The target was the Cyclic-phosphate processing Receiver domain-containing protein from Campylobacterales.

Target sequence: MRCMEWKLYLDDIRTPKDPTFVISRTVKDAQNLILTCGVPMFISFDHDLGMDNTLKVHPSGYDFAKWLVEMDMDGIISIPKNFTFIVHSANPVGAENIRIYLHTYMEFKYNEVKAQ

Starting antibody Fv: VH: DVQLQESGPSLVKPSQTLSLTCSVTGDFGKRRSLSWIRKFPGNRLEYMGYVFHDGRAYYNPSLKSRISITRDTSKNQYYLDLNSVTTEDTATYYCANARLHYWGQGTLVTVSA VL: DIVLTQSPATLSVTPGNSVSLSCRASQSFIYFIHWYQQKSHESPRLLIKYGSTLQSGIPSRFSGSGSGTDFTLSINSVETEDFGMYFCQQRFFFLSTFGGGTKLEIK

A model of the two together, with the target as the first chain:
Amino acid sequence: MRCMEWKLYLDDIRTPKDPTFVISRTVKDAQNLILTCGVPMFISFDHDLGMDNTLKVHPSGYDFAKWLVEMDMDGIISIPKNFTFIVHSANPVGAENIRIYLHTYMEFKYNEVKAQ
Amino acid sequence: DVQLQESGPSLVKPSQTLSLTCSVTGDFGKRRSLSWIRKFPGNRLEYMGYVFHDGRAYYNPSLKSRISITRDTSKNQYYLDLNSVTTEDTATYYCANARLHYWGQGTLVTVSA
Amino acid sequence: DIVLTQSPATLSVTPGNSVSLSCRASQSFIYFIHWYQQKSHESPRLLIKYGSTLQSGIPSRFSGSGSGTDFTLSINSVETEDFGMYFCQQRFFFLSTFGGGTKLEIK
């Protein structure tokens, strides 16, 4: 199944000004979209995505970043070479974790190929 | 459900090439990566390397000159070749997915004259 | 290169007592610790990923903790089925290193 090129905004509350974003309110919803339509060309991450009814913290944007990498490693999804992202979270530790993890992975994946 | 199964000889002579096959059933999907791990008699685990779904491979530097990991996507099979073996290569060999949560049952390979 | 040091090499415990197994990494940057159990004649089984995330089907008496370079696997009230080898693993994507293991045995 193929979908058009798309952009994802992950945030439990906020809505971006750019109306071309597809919005996901939870990590699970974002995961389902990606499994159906492929990896978007661009993601804007929040880190803190609220709590469930049992006062447990919902999976974070960092958990989602880890999931993206794990699924790409297993070959279930394919993160495109021109994939880019930003982190719009006010959580400085969470935002830095997402940035370092994804930037390091993309360098590992595509710089190893180009270093041939 | 996913299953991984190692196969190959259980005895290899020194200086020969150890060749093993990992057969995958239950289909991971079309684009899978696979790792090889071995366990020595002293219960030490060594990550040997992987092959990525596009055919690229990474090898543990300690093995780089002797190891080859390849795949045949049409057969859902992955291969380990280890050249110039010695008795120190006696181990149980496992294949596993890249995340190392699906493991084969392992195959003991003894290197002996 | 990452070096993982597990201690003790062997840990003898009477069932019902609690234990802690140590894993020390030589580096801490963006590497994650995962814990595996391997019983005799079985394949390794993933217990804990990312330091503390208990895997489905693993009893709640297992827990993982730690940060930086020092990590711990804890087993509350050890049961006879828990005896065997325990390995920590640190991964940098596909690059994986295992610790030397801790043998948990009855005594």

Every structure and outcome here came from prediction, and none was confirmed by experiment.

The first design paired H:S33N with L:F92D (H: and L: mark the heavy and light chains, each numbered sequentially; target residues have no prefix). H:S33, in CDR-H1, had hydrogen-bonded to the M73 backbone, and L:F92, in CDR-L3, had packed against T104 and F108. The variant looked like neither a better nor a worse predicted binder than the start, which remained the incumbent. The asparagine bonded to the backbones of D72 and M73 while the aspartate lost contact, so a gain may have offset a loss.

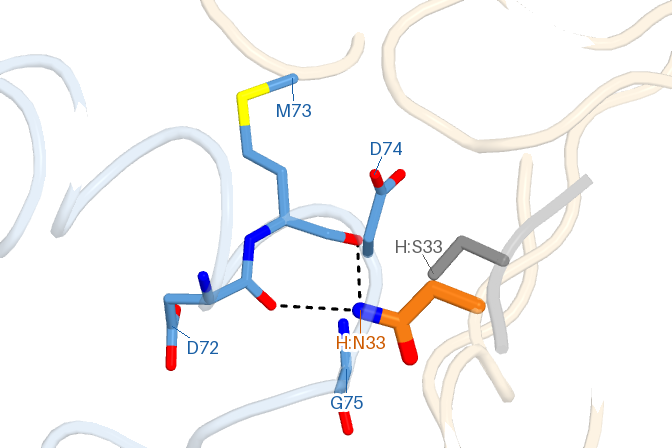
H:S33N near D72, M73 and D74, with the old side chain gray, the new one orange and target residues blue. In every panel, a dashed line is a polar contact in that particular model; the text counts only contacts that most of the models share.

Next came L:F94Y and L:L95I, where both original residues touched F108 and L:F94 also touched M73. The model expected unaltered binding. Both replacements kept those partners, as one might expect of side chains so similar in size and character.

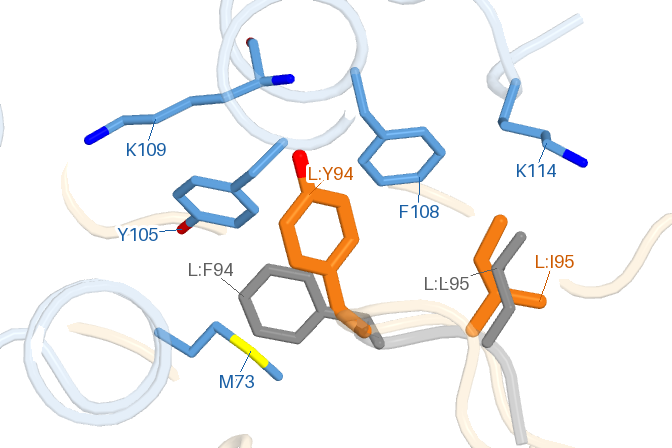
L:F94Y and L:L95I near M73, Y105 and F108.

H:R56M replaced a CDR-H2 arginine that lay against V113. The interface was predicted to bind no differently. Methionine still met V113 and added K114, suggesting that an aliphatic chain sufficed without the charge.

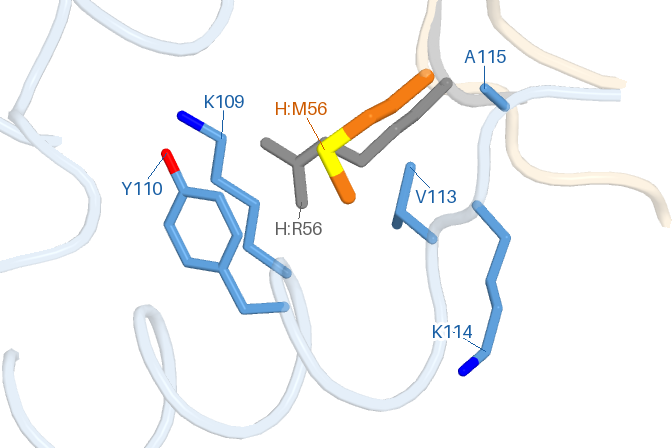
H:R56M near V113 and K114, with the old binder laid onto the new pose.

H:F28Q and H:S33G removed a ring that grazed I76 and the serine bonded to M73. Predicted affinity roughly equalled the incumbent's. Neither new residue held a contact, so both old ones seemed dispensable.

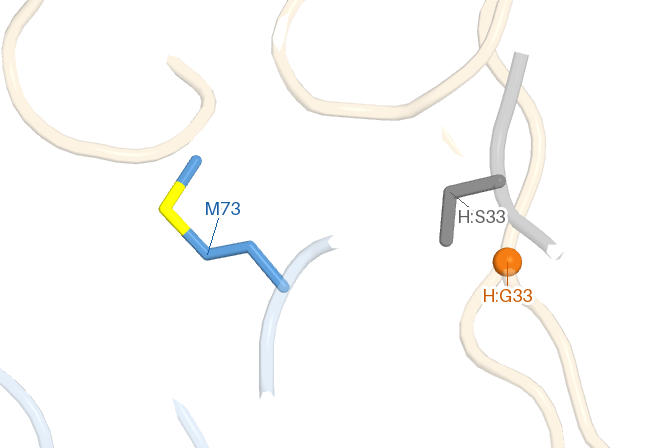
H:S33G beside M73.

H:S33F was then combined with L:F93L, which altered a ring nestled among V69, M73, Y101, T104, Y105 and F108. Compared with the incumbent, the pair produced looser modelled binding. No reliable pose emerged. Leucine may have underfilled that hydrophobic patch, or phenylalanine may have crowded the backbone near M73.

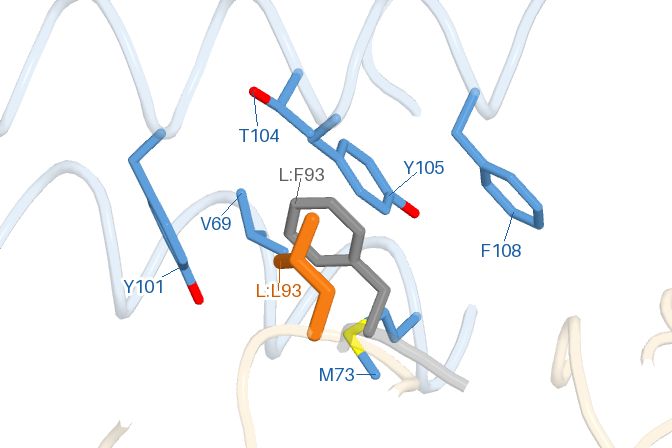
L:F93L among V69, M73, Y101, T104, Y105 and F108.

L:F93Y changed the same ring, alongside H:N97V at a CDR-H3 residue that brushed D74. This binder was expected to hold the target less tightly. Its placement was also uncertain. Burying a hydroxyl among hydrophobic residues could have been costly, but the valine could equally have been responsible.

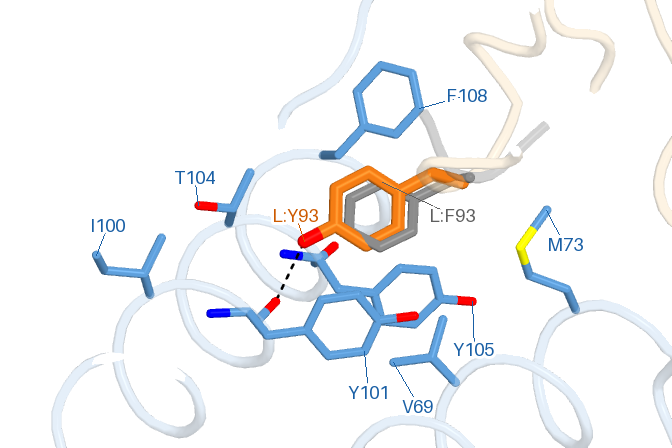
L:F93Y among V69, M73, Y101, Y105 and F108.

H:A98H enlarged a CDR-H3 alanine that rested on M73. In the prediction it looked like a worse binder than the incumbent. The model could not place it confidently; perhaps a rigid, polar ring fitted poorly against the methionine.

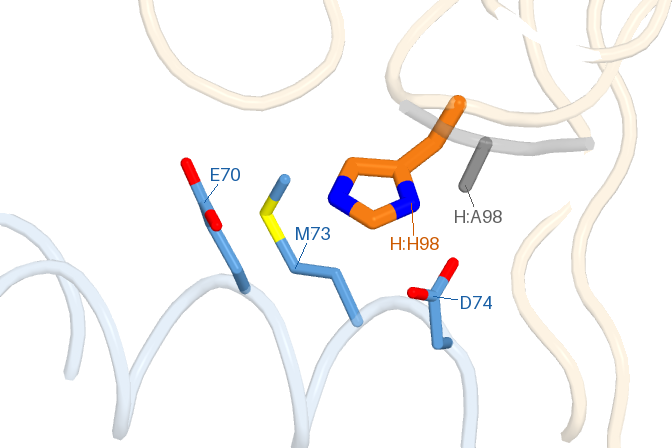
H:A98H near E70, M73 and D74.

L:L95P replaced the leucine touching F108. The model expected greatly diminished binding. There was no dependable pose to inspect, but since isoleucine had been tolerated, proline's backbone constraints plausibly distorted CDR-L3 and its neighboring aromatics.

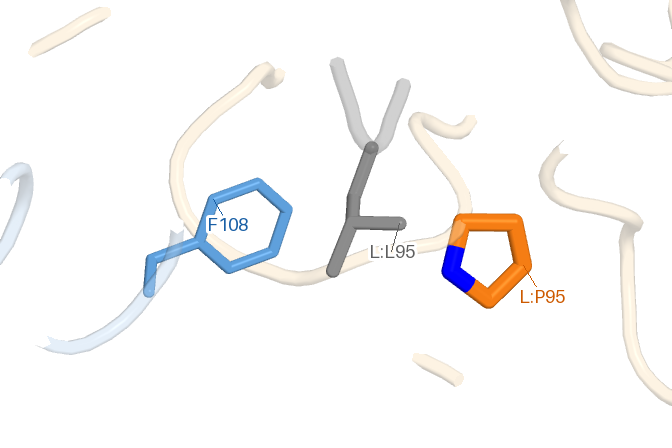
L:L95P near F108, with the variant laid onto the earlier design's pose.

In CDR-L2, L:Y50F was paired with L:T53Q. The tyrosine had packed on K66 and E70 and hydrogen-bonded to E70, while the threonine had no stable contact. The interface was predicted to bind better, and this design became the incumbent. Phenylalanine kept the packing, glutamine grazed D63 and K66, and L:R91 gained a salt bridge to E70. Removing the hydroxyl may have freed E70 for the arginine, though neither substitution was tested alone.

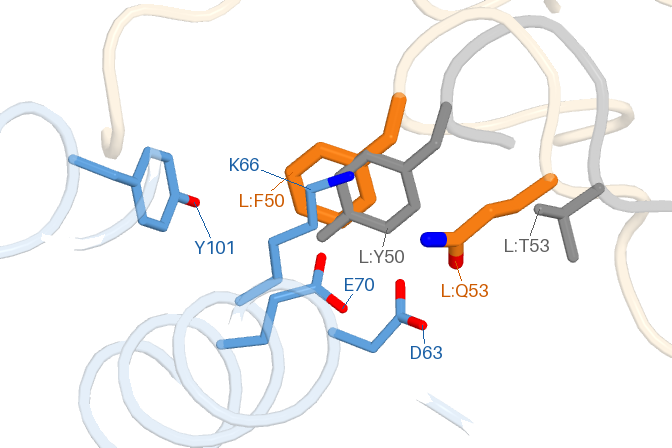
L:Y50F and L:T53Q near D63, K66 and E70.

H:F52R and H:R99K changed a CDR-H2 ring with no steady partner and a CDR-H3 arginine that engaged E70 and D74. Predicted affinity trailed the incumbent's. Lysine formed a salt bridge only with D74, and the new arginine sat near K109. Either like-charge repulsion or lysine's different bonding geometry could have contributed.

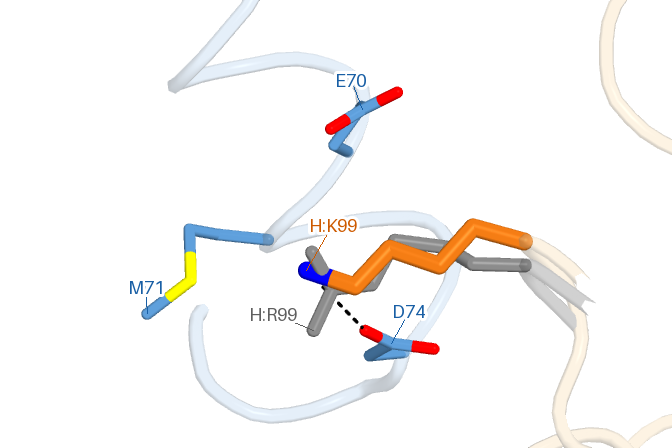
H:R99K near E70 and D74.

H:F52Y modified that same unengaged ring, while L:F50Y restored the hydroxyl beside K66 and E70. Together they produced equivalent modelled binding, and the incumbent stayed. H:Y52 hydrogen-bonded to D72 and K109. L:Y50 regained its bond to E70 and the L:R91 salt bridge vanished, consistent with competition for that carboxylate. The two effects may have cancelled.

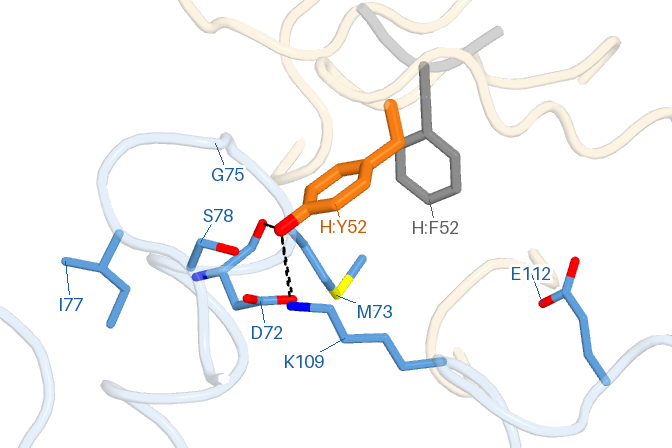
H:F52Y near D72, M73 and K109.

H:R31N shortened a CDR-H1 residue that packed on G75 and S78 and shared a backbone hydrogen bond with G75. The binder was predicted to grip more tightly, and the substitution was carried forward. Asparagine itself made no lasting contact, but H:R32 now packed on G75, and H:S33 and H:A98 on D74. The benefit was probably indirect, with neighboring residues settling closer to the target.

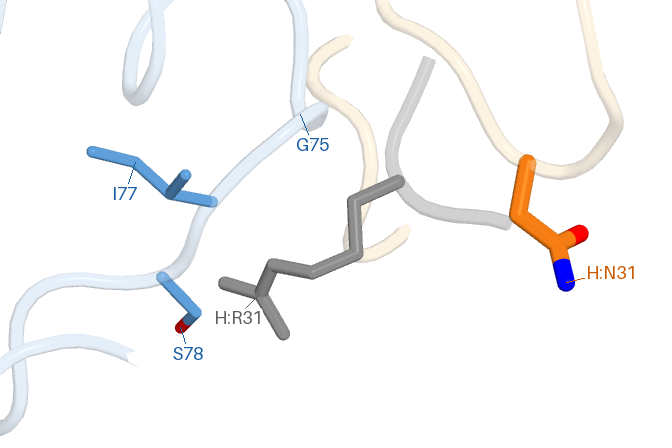
H:R31N near G75, I77 and S78.

L:F32V removed a CDR-L1 ring lying against Y62, K66 and Y101. The variant looked like a worse predicted binder. Valine held none of those contacts, presumably being too short to reach.

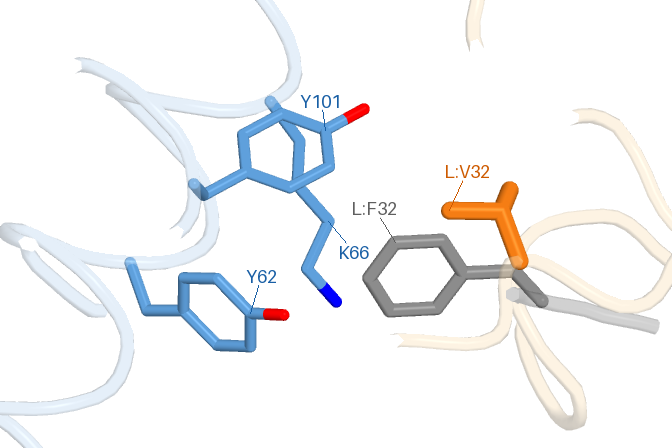
L:F32V near Y62, K66 and Y101.

L:K49H changed a framework lysine that formed a salt bridge with E70. The model expected diminished binding. Histidine, shorter and mostly neutral, lost the contact, and L:F32 also slipped off Y101. The missing charge pair was the likeliest cause.

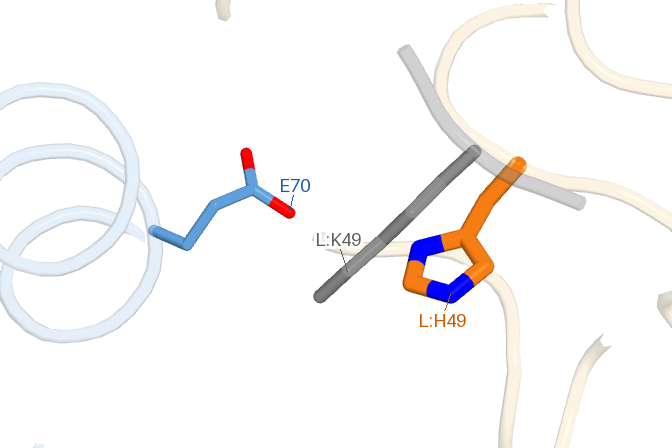
L:K49H near E70.

H:S33D and L:R91K altered the serine, by now bonded to the M73 and D74 backbones, and the arginine paired with E70. The interface was predicted to bind far worse. Both new residues merely grazed M73, and H:R32, H:H53 and H:A98 lost contacts along D74 to I76. An aspartate near acidic D74 was probably unwelcome, although the lost salt bridge could also have mattered.

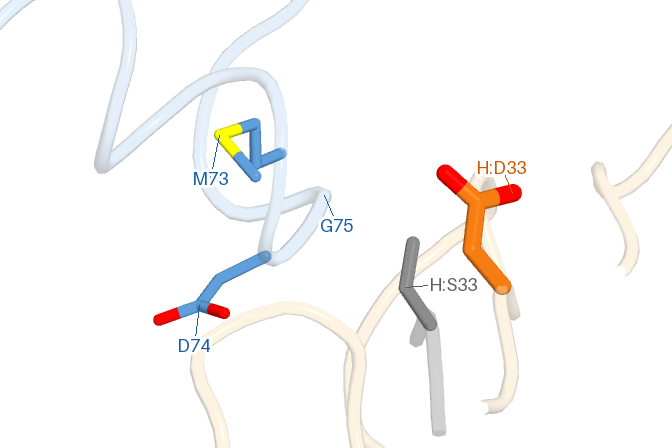
H:S33D near M73, D74 and G75.

H:A98M and H:R99T changed adjacent CDR-H3 residues. The alanine had packed on M73 and D74; the arginine had packed on E70 and D74 and formed a salt bridge with D74. Predicted affinity exceeded the incumbent's, and both were kept. The packing partners and backbone bonds to D74 persisted, threonine replaced the salt bridge with a hydrogen bond, and H:N97 closed onto D74. Flexible, nonpolar methionine may have fitted where histidine had not, and position 99 apparently needed no charge, but the credit belonged to the pair.

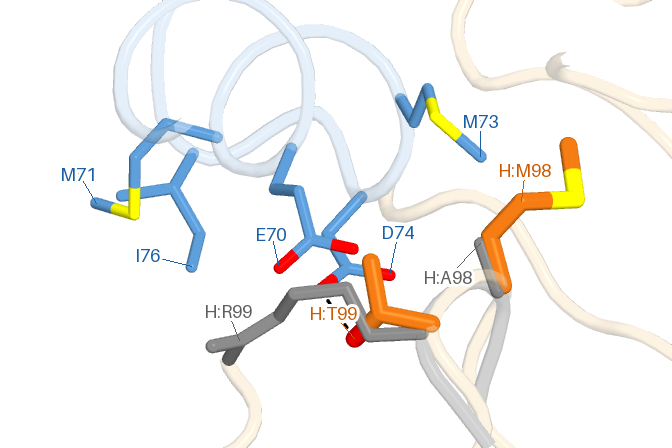
H:A98M and H:R99T near E70, M73 and D74.

L:I30F enlarged a CDR-L1 residue that had just lost its contact with T104. The variant was expected to bind about as tightly as the incumbent and was not kept. The ring reached I100, a contact that seemed to add little.

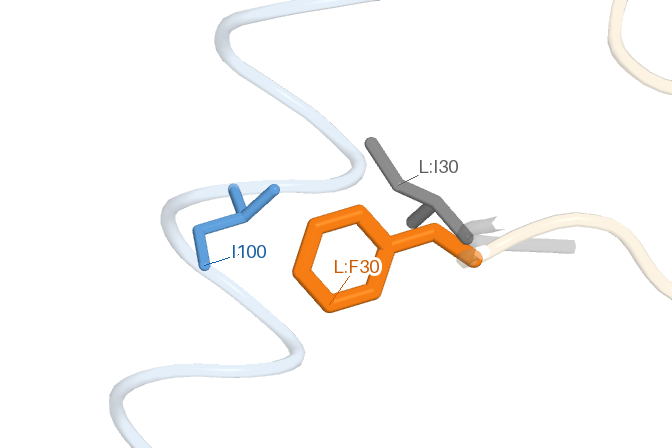
L:I30F beside I100.

The best design therefore carried H:R31N, H:A98M, H:R99T, L:Y50F and L:T53Q. It was predicted to bind far better than the start, with a confidently modelled interface.

Final design: VH: DVQLQESGPSLVKPSQTLSLTCSVTGDFGKNRSLSWIRKFPGNRLEYMGYVFHDGRAYYNPSLKSRISITRDTSKNQYYLDLNSVTTEDTATYYCANMTLHYWGQGTLVTVSA VL: DIVLTQSPATLSVTPGNSVSLSCRASQSFIYFIHWYQQKSHESPRLLIKFGSQLQSGIPSRFSGSGSGTDFTLSINSVETEDFGMYFCQQRFFFLSTFGGGTKLEIK

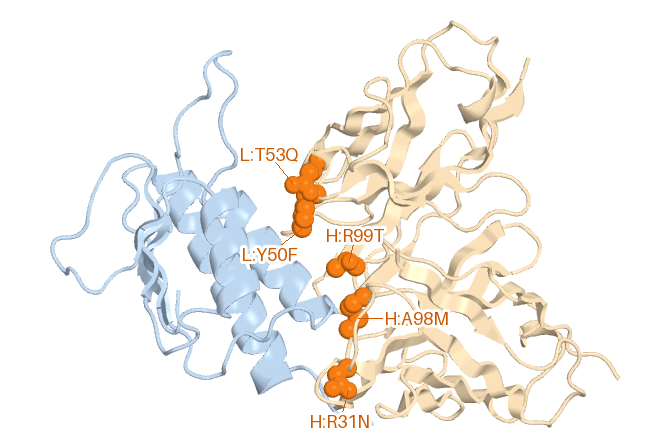
The final complex, with the target pale blue, the binder pale orange and side chains that differ from the start as orange spheres.

Taken together, the predictions favored a binder that covered the target's hydrophobic helical surface and paired carefully with the acids beside it. Over V69, M73, Y101, T104, Y105 and F108, that meant phenylalanine at L:93, an aromatic at L:94 and leucine or isoleucine at L:95. Near K66 it meant rings at L:32 and L:50. E70 was best served by L:K49 and L:R91, with phenylalanine at L:50 accompanied by L:Q53. Around M73, D74 and G75, the model preferred H:M98 with H:T99, hydrogen bonds from H:N97 and the binder's backbone, a small neutral residue at H:33, and asparagine over arginine at H:31. H:56 and L:30 tolerated the changes tried.

The substitutions most clearly to avoid were proline at L:95, valine at L:32, and histidine at H:98 or L:49. The predictions also argued against bulk or negative charge at H:33, arginine at H:52, lysine at H:99 or L:91, valine at H:97 and replacing L:F93, though each of those was seen only in a pair.